Biochemist: The target is a SLAP domain-containing protein from Lactobacillus, possibly just one domain of it. The site spans strands and loops and mixes charged, polar and aromatic side chains.

The target sequence is: MLDNAKVYRIKGGRFYRIGKNRFVKVGNVEKFTIQINMHATIAGRKNRKVHVSNSNGKHINKYVIAGHNYRFDRKKVIKGEVYYRIANKDQWIKENKLIFK

The starting antibody Fv is: VH: QVQLVQSGAEVKKPGASVKVSCKASGYTFTDYGMNWVRQAPGQGLEWIGWISASEGDKKYNEKFKGRVTMTRDTSISTAYMELSRLRSDDTAVYYCATVYNDYGIDGYYWGQGTLVTVSS VL: DIQMTQSPSSLSASVGDRVTITCKASQNISSFLAWFQQKPGKAPKALIYSASKLASGVPSRFSGSGSGTDFTLTISSLQPEDFATYYCQQDWDVPFTFGQGTKLEIK

Backbone model:
């Protein structure tokens, strides 16, 4: 499991760090869930509702609030899009809805 | 509608194990994780742990680390909690609970509870 | 672990009264707080999630407020069926701790 993964750009490719001097291409982890501990603010006009998704990237009938801060504990790629799981919940948010500090 | 139906009451001796089941219906099981909570007679609520229904990863209260195992079977929409090396102070009602979102309004749904009595 | 402290531990009130129960977290939990009602011999029932949002099927006389560390459950006009024990729970970080409970008795 990748922990607190950051994307590194190496020789024009995108990689996750998996150890000292050990990297894996982002495209090669599409089927892997990555363990993280990150905080982010929901993007958008303050107090706007933003849909959350299930673990397959399908919207469920639940919202988070733009401008609010949430903690995220897992990350994965679903059909080419990066999703983050709200910590200890089966609720996922697309990367493009997040502002990382 | 949403239901969480738990297995029946159990009487156990110290040192034994118990496995409580929680069958979910009325929602997509893999969309929401499952909590386990217990309540000793006359006492407050105590969180035991959480399991992701979709991912299968688990978070345990440190108090129970090494004695609790949570699993789920997505094919029958059922979560399980097993507590080993039982002691008399493990006597409690054990609940499963999940958050379910219904058209923008979260519901918190609890199983009916399973009494586990540990006595010599 | 995040400690959740409820006040008061118990209270008595009359039908029609406005009742307030508080919950304090030992650290900032944003709005990751839920309120539950439990009657003797029954499973808990959710009242409020995300600090202020009314759970499905809960009467509008129940409301929640607060963020950060200080949270309040309010019953605007107490009914006979509201006697119960009330618990807060944080779901910001594991273990998802509960407050010790507040027993509400109707006089």
């Amino acid at each position: 499991m990748l922990d607190n993964a950051k994307v590194y750009r190496i020789k024009g490719g995108r990689f996750y760090r998996i150890g000292k001097n050990r990297f894996v291409k982002v495209g090669n982890v599409e089927k892997f869930t990555i363990q993280i501990n990150m905080h982010a603010t929901i993007a958008g006009r303050k107090n706007r509702k933003v849909h959350v998704s299930n673990s397959n990237g399908k919207h469920i009938n639940k919202y988070v609030i733009a401008g609010h801060n949430y903690r995220f504990d897992r990350k994965k790629v679903i059909k080419g899009e990066v999703y983050y799981r709200i910590a200890n919940k089966d609720q996922w948010i697309k990367e493009n809805k997040l502002i990382f500090k | 509608q949403v239901q969480l139906v738990q297995s029946g009451a159990e009487v156990k001796k110290p040192g034994a194990s118990v496995k409580v089941s929680c069958k979910a219906s009325g929602y997509t099981f893999t969309d929401y994780g499952m909590n386990w909570v217990r309540q000793a007679p006359g006492q407050g609520l105590e969180w035991i742990g959480w399991i992701s229904a979709s991912e299968g990863d688990k978070k345990y209260n440190e108090k129970f680390k090494g004695r609790v195992t949570m699993t789920r079977d997505t094919s029958i929409s059922t979560a399980y909690m097993e507590l080993s090396r039982l002691r008399s102070d493990d006597t409690a009602v054990y609940y499963c609970a999940t958050v379910y979102n219904d058209y923008g309004i979260d519901g918190y749904y609890w199983g009916q509870g399973t009494l586990v009595t540990v006595s010599s | 672990d995040i400690q959740m402290t409820q006040s008061p531990s118990s209270l008595s009130a009359s039908v029609g009264d406005r009742v307030t129960i508080t919950c304090k977290a030992s650290q900032n939990i944003s709005s990751f707080l839920a309120w539950f009602q439990q009657k003797p011999g029954k499973a808990p029932k959710a009242l409020i999630y995300s600090a202020s949002k009314l759970a499905s099927g809960v009467p509008s006389r129940f409301s929640g407020s607060g963020s950060g560390t200080d949270f309040t459950l309010t019953i605007s006009s107490l009914q006979p069926e509201d006697f119960a024990t009330y618990y807060c729970q944080q779901d910001w970080d594991v273990p998802f701790t509960f407050g010790q409970g507040t027993k509400l008795e109707i006089k």

Structural biologist: Every structure and change in binding we discuss is computed from modelled interfaces, not measured. Numbering runs sequentially along each chain. Antibody residues carry VH or VL, and all others belong to the target.

Biochemist: What does the first step, VH Asp31Pro/Lys59His, do?

Structural biologist: It is predicted to be severely damaging, so the starting design remains the incumbent, our best so far. VH Asp31 hydrogen-bonds to Asn54, and VH Lys59 forms a salt bridge with Asp73, though it also lies near the positive Arg85. The variant cannot be placed reliably. Proline may distort CDR-H1 and histidine may weaken the charge pairing, but their effects cannot be separated.

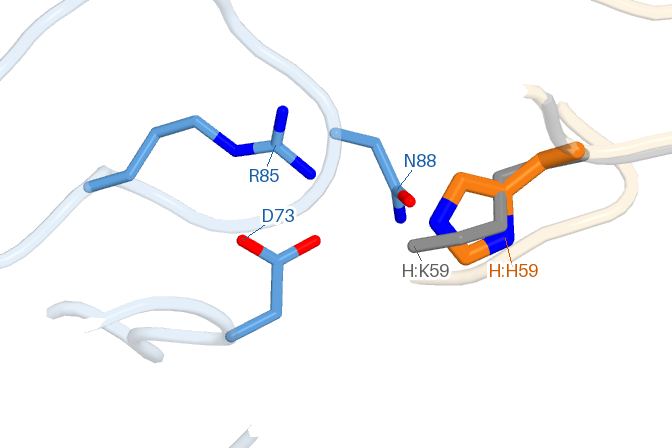
VH Lys59His is shown near Asp73, Arg85 and Asn88, with the old side chain gray, the new one orange and target residues blue. Here and below, any dashes link polar atoms that lie close in one sampled model; some don't hold up in repeat predictions, and the text doesn't count them.

Biochemist: How about VL Trp92Tyr/Phe96Ile, in CDR-L3?

Structural biologist: This pair is predicted to be advantageous and is carried forward. Like the tryptophan, VL Tyr92 rests against His39, but its backbone hydrogen bond moves from Arg71 to His39. VL Ile96 gives up the phenylalanine's contact with Asn88 and only grazes Arg71.

Elsewhere, VH Val99 meets Lys89, VL Lys53 meets His68 and VH Asn101 bonds to the Tyr63 backbone, while VH Gly33 loses its bond to Asp90. The smaller side chains may let the Fv settle differently.

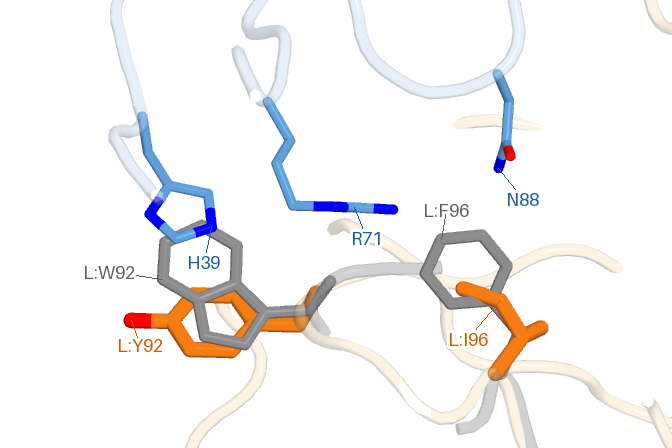
VL Trp92Tyr/Phe96Ile is shown with His39, Arg71 and Asn88.

Biochemist: And VH Glu55Trp/VL Phe32Gly?

Structural biologist: Severely damaging, by prediction. In the incumbent, VH Glu55 pairs with Lys76 and lies against the target's Ser55 and Trp92, while VL Phe32 nestles among His39, Asn69, Tyr70 and Arg71. No dependable pose emerges, plausibly because a salt bridge and a broad aromatic contact are removed together.

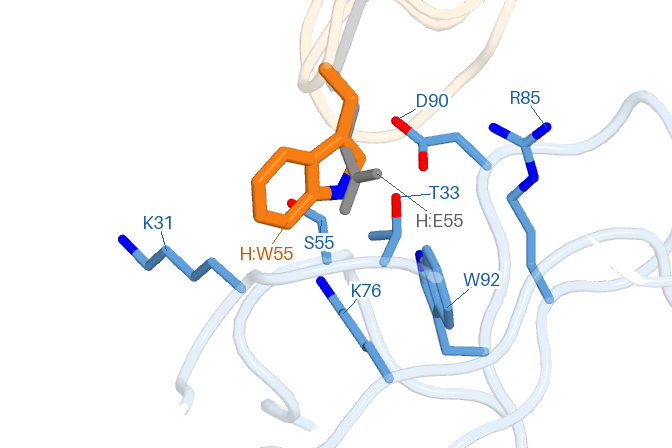
VH Glu55Trp appears among the target's Ser55, Lys76 and Trp92.

Biochemist: What happens with VH Asp57Leu/VL Tyr92Glu?

Structural biologist: The prediction is again heavily damaging. VH Asp57 bridges to both Arg74 and Arg85, which leucine cannot do, and glutamate removes the VL ring that lies on His39. Either loss could matter, but the variant's position is too uncertain to describe new contacts.

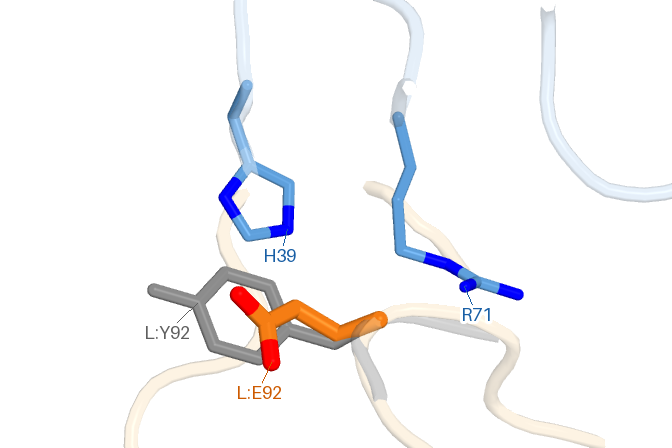
VL Tyr92Glu is drawn beside His39 and Arg71.

Biochemist: What about VH Tyr32Gln, in CDR-H1?

Structural biologist: It is predicted to be advantageous and joins the incumbent. The tyrosine only brushes Lys62, Lys89, Asp90 and Gln91, and glutamine touches the last three just as lightly. The contacts do not explain the gain.

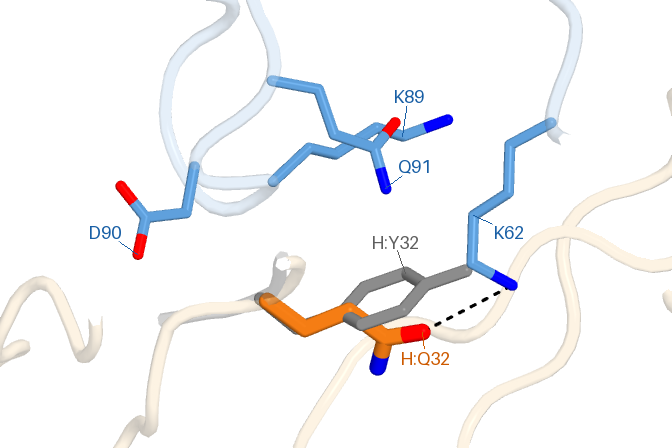
VH Tyr32Gln is shown with Lys62, Lys89, Asp90 and Gln91.

Biochemist: How does VH Ala53Lys/VL Phe32Val fare?

Structural biologist: It comes out as severely damaging in the model, with no trustworthy pose. VH Ala53 bonds to Asp90 through its backbone, so a long lysine may crowd that close approach despite its complementary charge. Valine probably cannot cover the patch from His39 to Arg71 as VL Phe32 does.

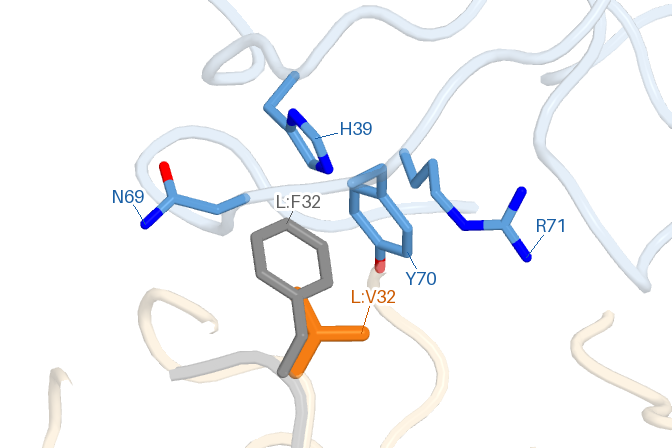
VL Phe32Val faces His39, Asn69, Tyr70 and Arg71.

Biochemist: And VH Gly33Ile/Ser54Arg?

Structural biologist: That step is predicted to be strongly damaging. VH Gly33 sits at the edge of Lys89 and Asp90, and VH Ser54 bonds to Asp90 through both backbone and hydroxyl. The variant has no convincing placement, perhaps because there is little room for bulk around this target loop.

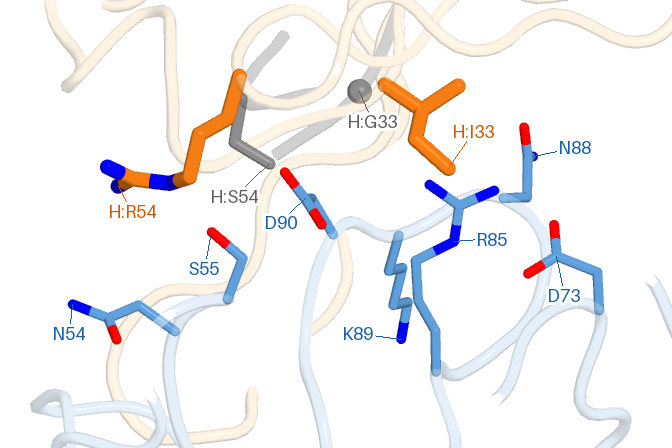
VH Gly33Ile/Ser54Arg appears with the target's Asn54, Ser55, Lys89 and Asp90.

Biochemist: What does VL Tyr92Phe do?

Structural biologist: It is predicted to be tolerated, with essentially no change, so the incumbent keeps tyrosine. Phenylalanine preserves both the packing and the backbone bond with His39, and VH Trp50 gains a bond to Asn88. The tyrosine hydroxyl therefore seems dispensable.

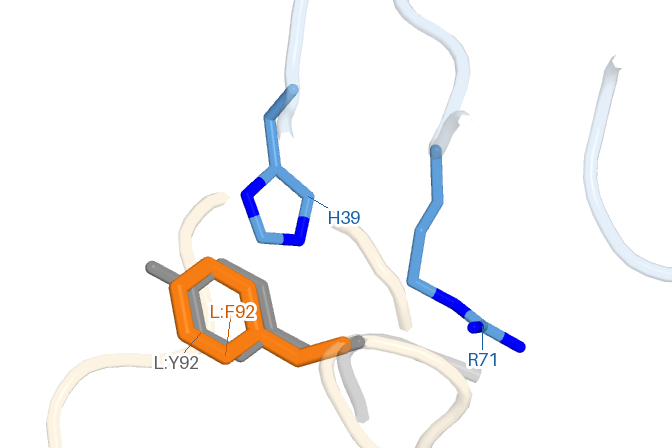
VL Tyr92Phe is shown beside His39 and Arg71.

Biochemist: And VH Trp50Val, in CDR-H2?

Structural biologist: The model finds it damaging. Tryptophan spreads across Arg85, Asn88 and Asp90, whereas valine scarcely reaches Asn88. VH Glu55 also loses Arg74 and the target's Trp92, and VH Lys59 loses Gln35, although VH Tyr100 gains a bond to Lys62. The large ring probably helps position its neighbours as well as covering surface.

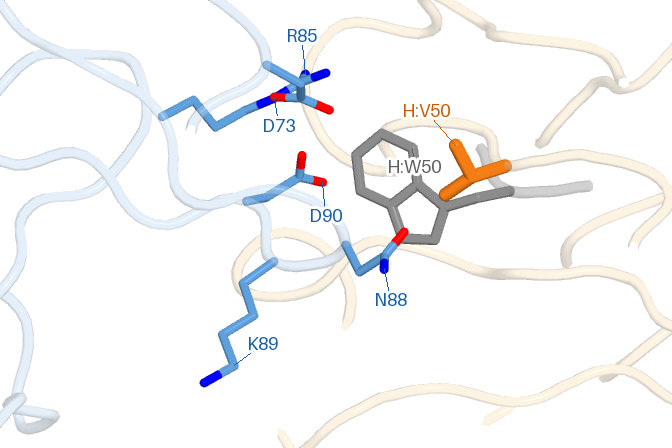
VH Trp50Val is drawn against Arg85, Asn88 and Asp90.

Biochemist: What comes of VH Lys59Gln/VL Phe32Trp?

Structural biologist: Together they are predicted to be damaging. VH Lys59 bonds to Gln35 and leans on Asp73; glutamine bonds to Asp73 instead and removes the positive charge near Arg85. VL Trp32 retains only Tyr70 from the phenylalanine's patch, and VL Lys53 loses His68. The larger ring may fit less well, though this step does not isolate it.

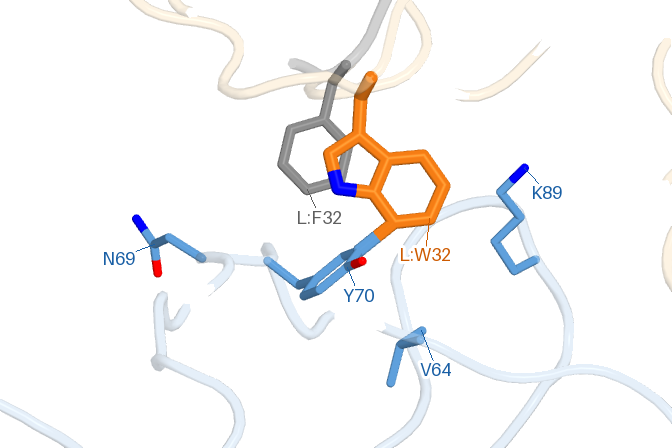
VL Phe32Trp appears with Val64, Asn69, Tyr70 and Lys89.

Biochemist: What about VH Asn101Ser/VL Lys53Arg?

Structural biologist: This step is predicted to be advantageous, and both mutations enter the incumbent. In CDR-H3, VH Asn101 bonds to the Tyr63 backbone. The shorter serine instead bonds to Tyr70 and Lys89, sits against Tyr70 and reaches Gln91 through its backbone. In CDR-L2, VL Arg53 keeps the lysine's contact with His68 and adds a hydrogen bond. Both gain polar partners, so either or both could be responsible.

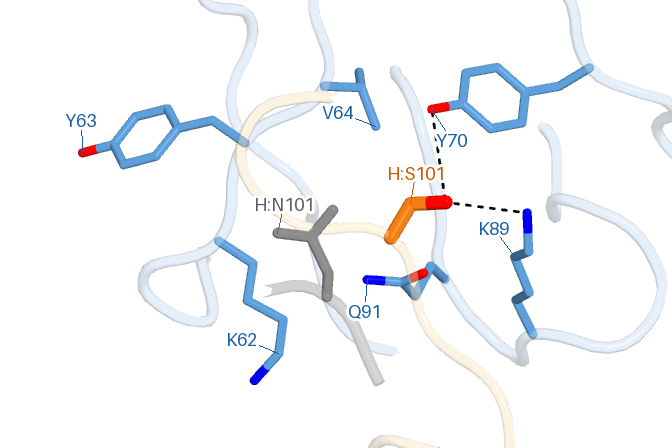
VH Asn101Ser is shown among Tyr63, Tyr70, Lys89 and Gln91.

Biochemist: And VH Asp31Tyr/Trp50Asp?

Structural biologist: The predicted effect is damaging. VH Tyr31 keeps the aspartate's current contact with Ile60 and adds Lys62 and a backbone bond to Gln91. But VH Asp50 hardly touches Asn88, and despite some gains elsewhere, VH Glu55 and VH Lys59 lose packing. The resemblance to the valine variant suggests that losing the tryptophan is the cost.

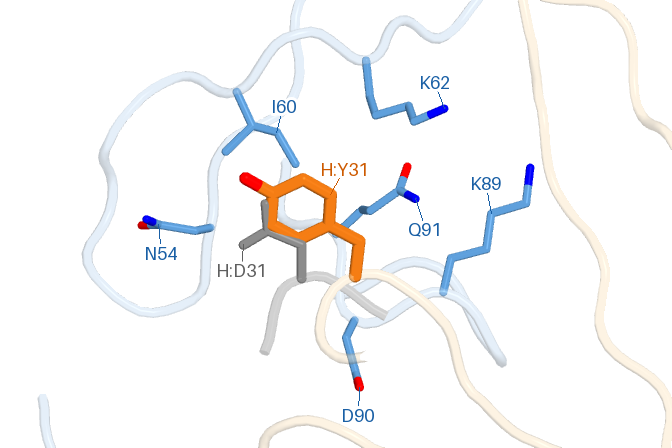
VH Asp31Tyr is drawn with Ile60, Lys62 and Gln91.

Biochemist: How does VH Asp106Ser/VL Arg53Met turn out?

Structural biologist: It is computed to be damaging. VH Asp106 forms a salt bridge with Lys89, and VL Arg53 bonds to and lies against His68. Both neutral replacements merely skim those partners, so the lost polar interactions are a likely cause.

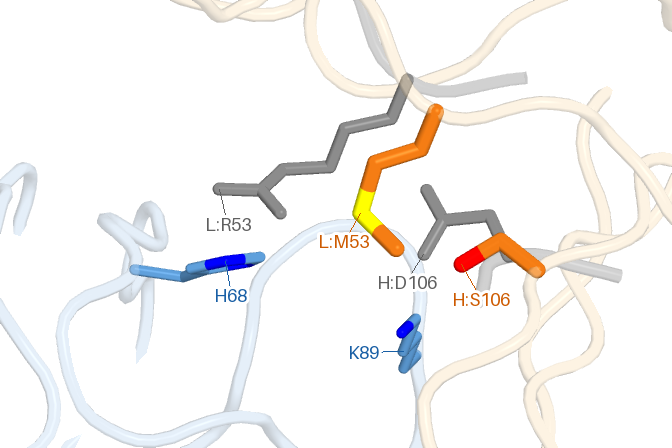
VH Asp106Ser/VL Arg53Met is shown with Lys89 and His68.

Biochemist: What about VH Ser54Leu?

Structural biologist: Even alone, it is predicted to be severely damaging. The serine now hydrogen-bonds to the target's Ser55, while leucine makes only glancing contact there and at Asp90. VL Asp91 gains a bond to Asn88, but VH Asn35 loses its own, VH Asp31 leaves Ile60 and VH Glu55 leaves the target's Trp92. This position seems to need a small polar residue, which also fits the earlier arginine variant.

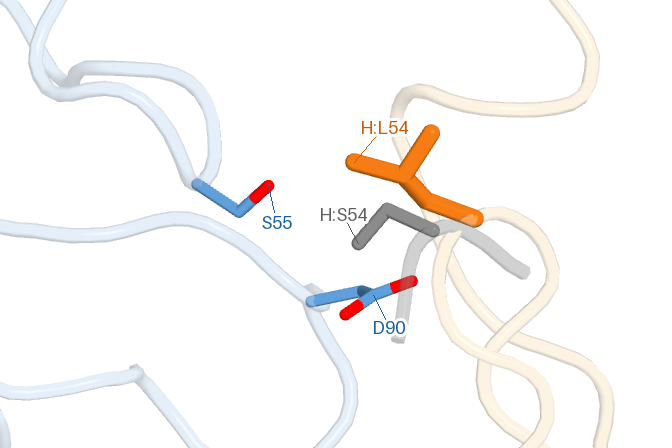
VH Ser54Leu appears beside the target's Ser55 and Asp90.

Biochemist: And VH Ser101Asp/Gly104Tyr?

Structural biologist: Damaging, according to the prediction. Aspartate trades the serine's hydrogen bonds for faint contacts with Lys62, Tyr63 and Lys89. VH Gly104 skirts Tyr63, Val64, Ile65 and His68, yet tyrosine there finds no stable partner. VH Lys59 gains a salt bridge to Asp73, but VH Tyr100 loses Lys62, suggesting that CDR-H3 sits less snugly.

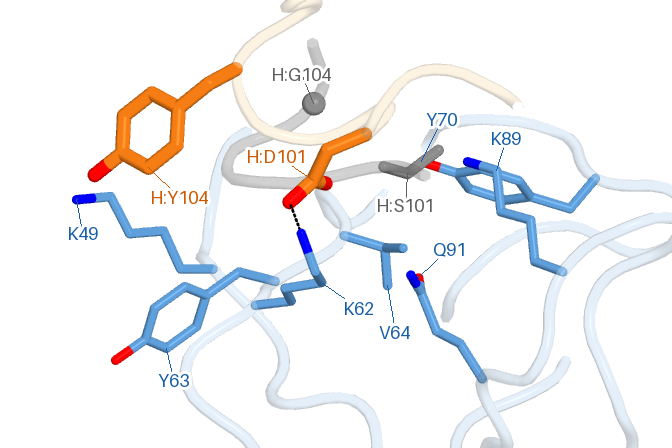
VH Ser101Asp/Gly104Tyr is drawn with Lys62, Tyr63, Tyr70 and Lys89.

Biochemist: What does VH Gly104Ser do by itself?

Structural biologist: It too is predicted to be damaging. Serine loses the glycine's light contacts and forms no lasting ones. That explains little, but glycine may permit a loop shape that serine and tyrosine both disfavor.

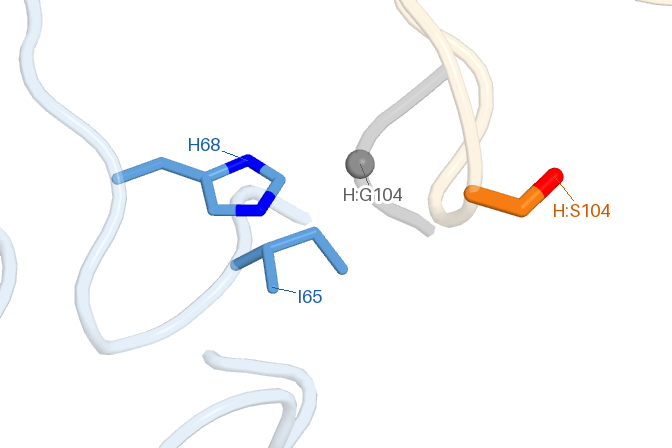
VH Gly104Ser is shown near Ile65 and His68.

Biochemist: And VH Val99Tyr/Ser101Asp?

Structural biologist: The pair is predicted to be damaging, so the incumbent stands. VH Val99 touches Asn88 and Lys89, while tyrosine keeps only Lys89. VH Asp101 makes a salt bridge to Lys89 and a backbone bond to Lys62, but gives up Tyr70 and Gln91. A new charge pair apparently does not offset the combined losses.

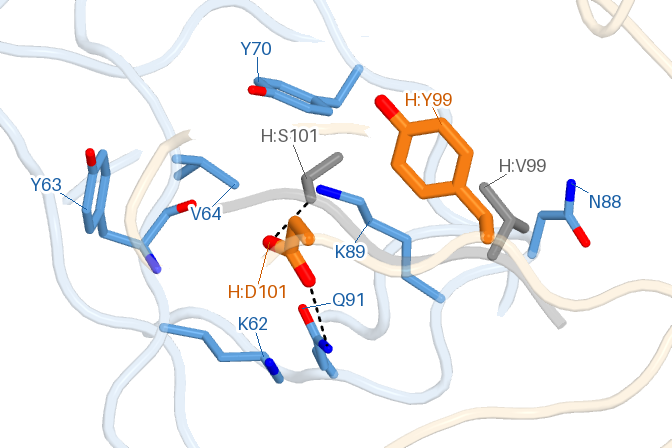
VH Val99Tyr/Ser101Asp appears with Lys62, Tyr70, Asn88, Lys89 and Gln91.

Biochemist: Which design is best overall?

Structural biologist: The one carrying VH Tyr32Gln/Asn101Ser and VL Lys53Arg/Trp92Tyr/Phe96Ile. It is predicted to be far better than the start, with a confidently modelled interface.

Its sequence is: VH: QVQLVQSGAEVKKPGASVKVSCKASGYTFTDQGMNWVRQAPGQGLEWIGWISASEGDKKYNEKFKGRVTMTRDTSISTAYMELSRLRSDDTAVYYCATVYSDYGIDGYYWGQGTLVTVSS VL: DIQMTQSPSSLSASVGDRVTITCKASQNISSFLAWFQQKPGKAPKALIYSASRLASGVPSRFSGSGSGTDFTLTISSLQPEDFATYYCQQDYDVPITFGQGTKLEIK

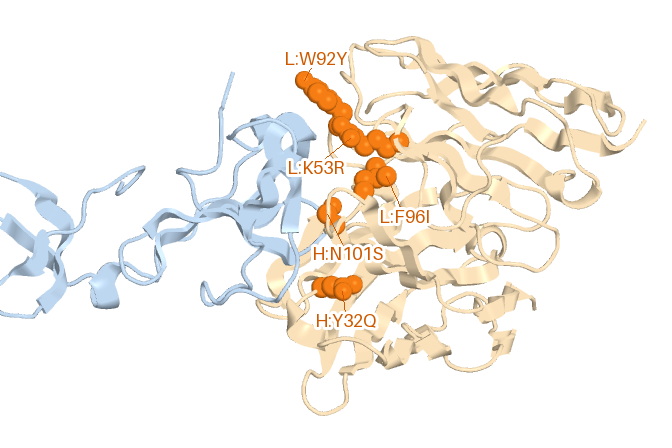
The whole final complex shows the target in pale blue and the binder in pale orange, with side chains that differ from the start as orange spheres.

Biochemist: So what does this target want from a binder?

Structural biologist: The predictions favor a CDR-H2 with a broad aromatic, VH Trp50, over Arg85, Asn88 and Asp90, and small residues at VH 52 to 54 bonding to Asp90 and Ser55. Acidic VH Glu55 and VH Asp57 complement the basic patch of Arg74, Lys76 and Arg85.

In CDR-H3, they favor a small hydrogen-bonding residue at VH 101 beside Tyr70, Lys89 and Gln91, glycine at VH 104, and an acid at VH 106 for Lys89. On the light chain, they favor phenylalanine at VL 32, tyrosine or phenylalanine at VL 92 against His39, and arginine at VL 53 for His68.

They argue against shrinking VH Trp50, adding bulk at VH Ser54 or replacing VH Gly104, each supported by a single mutation. Removing the interface's salt-bridging acids, resizing VL Phe32 and placing aspartate at VH 101 also look unfavorable, though that evidence comes only from paired mutations.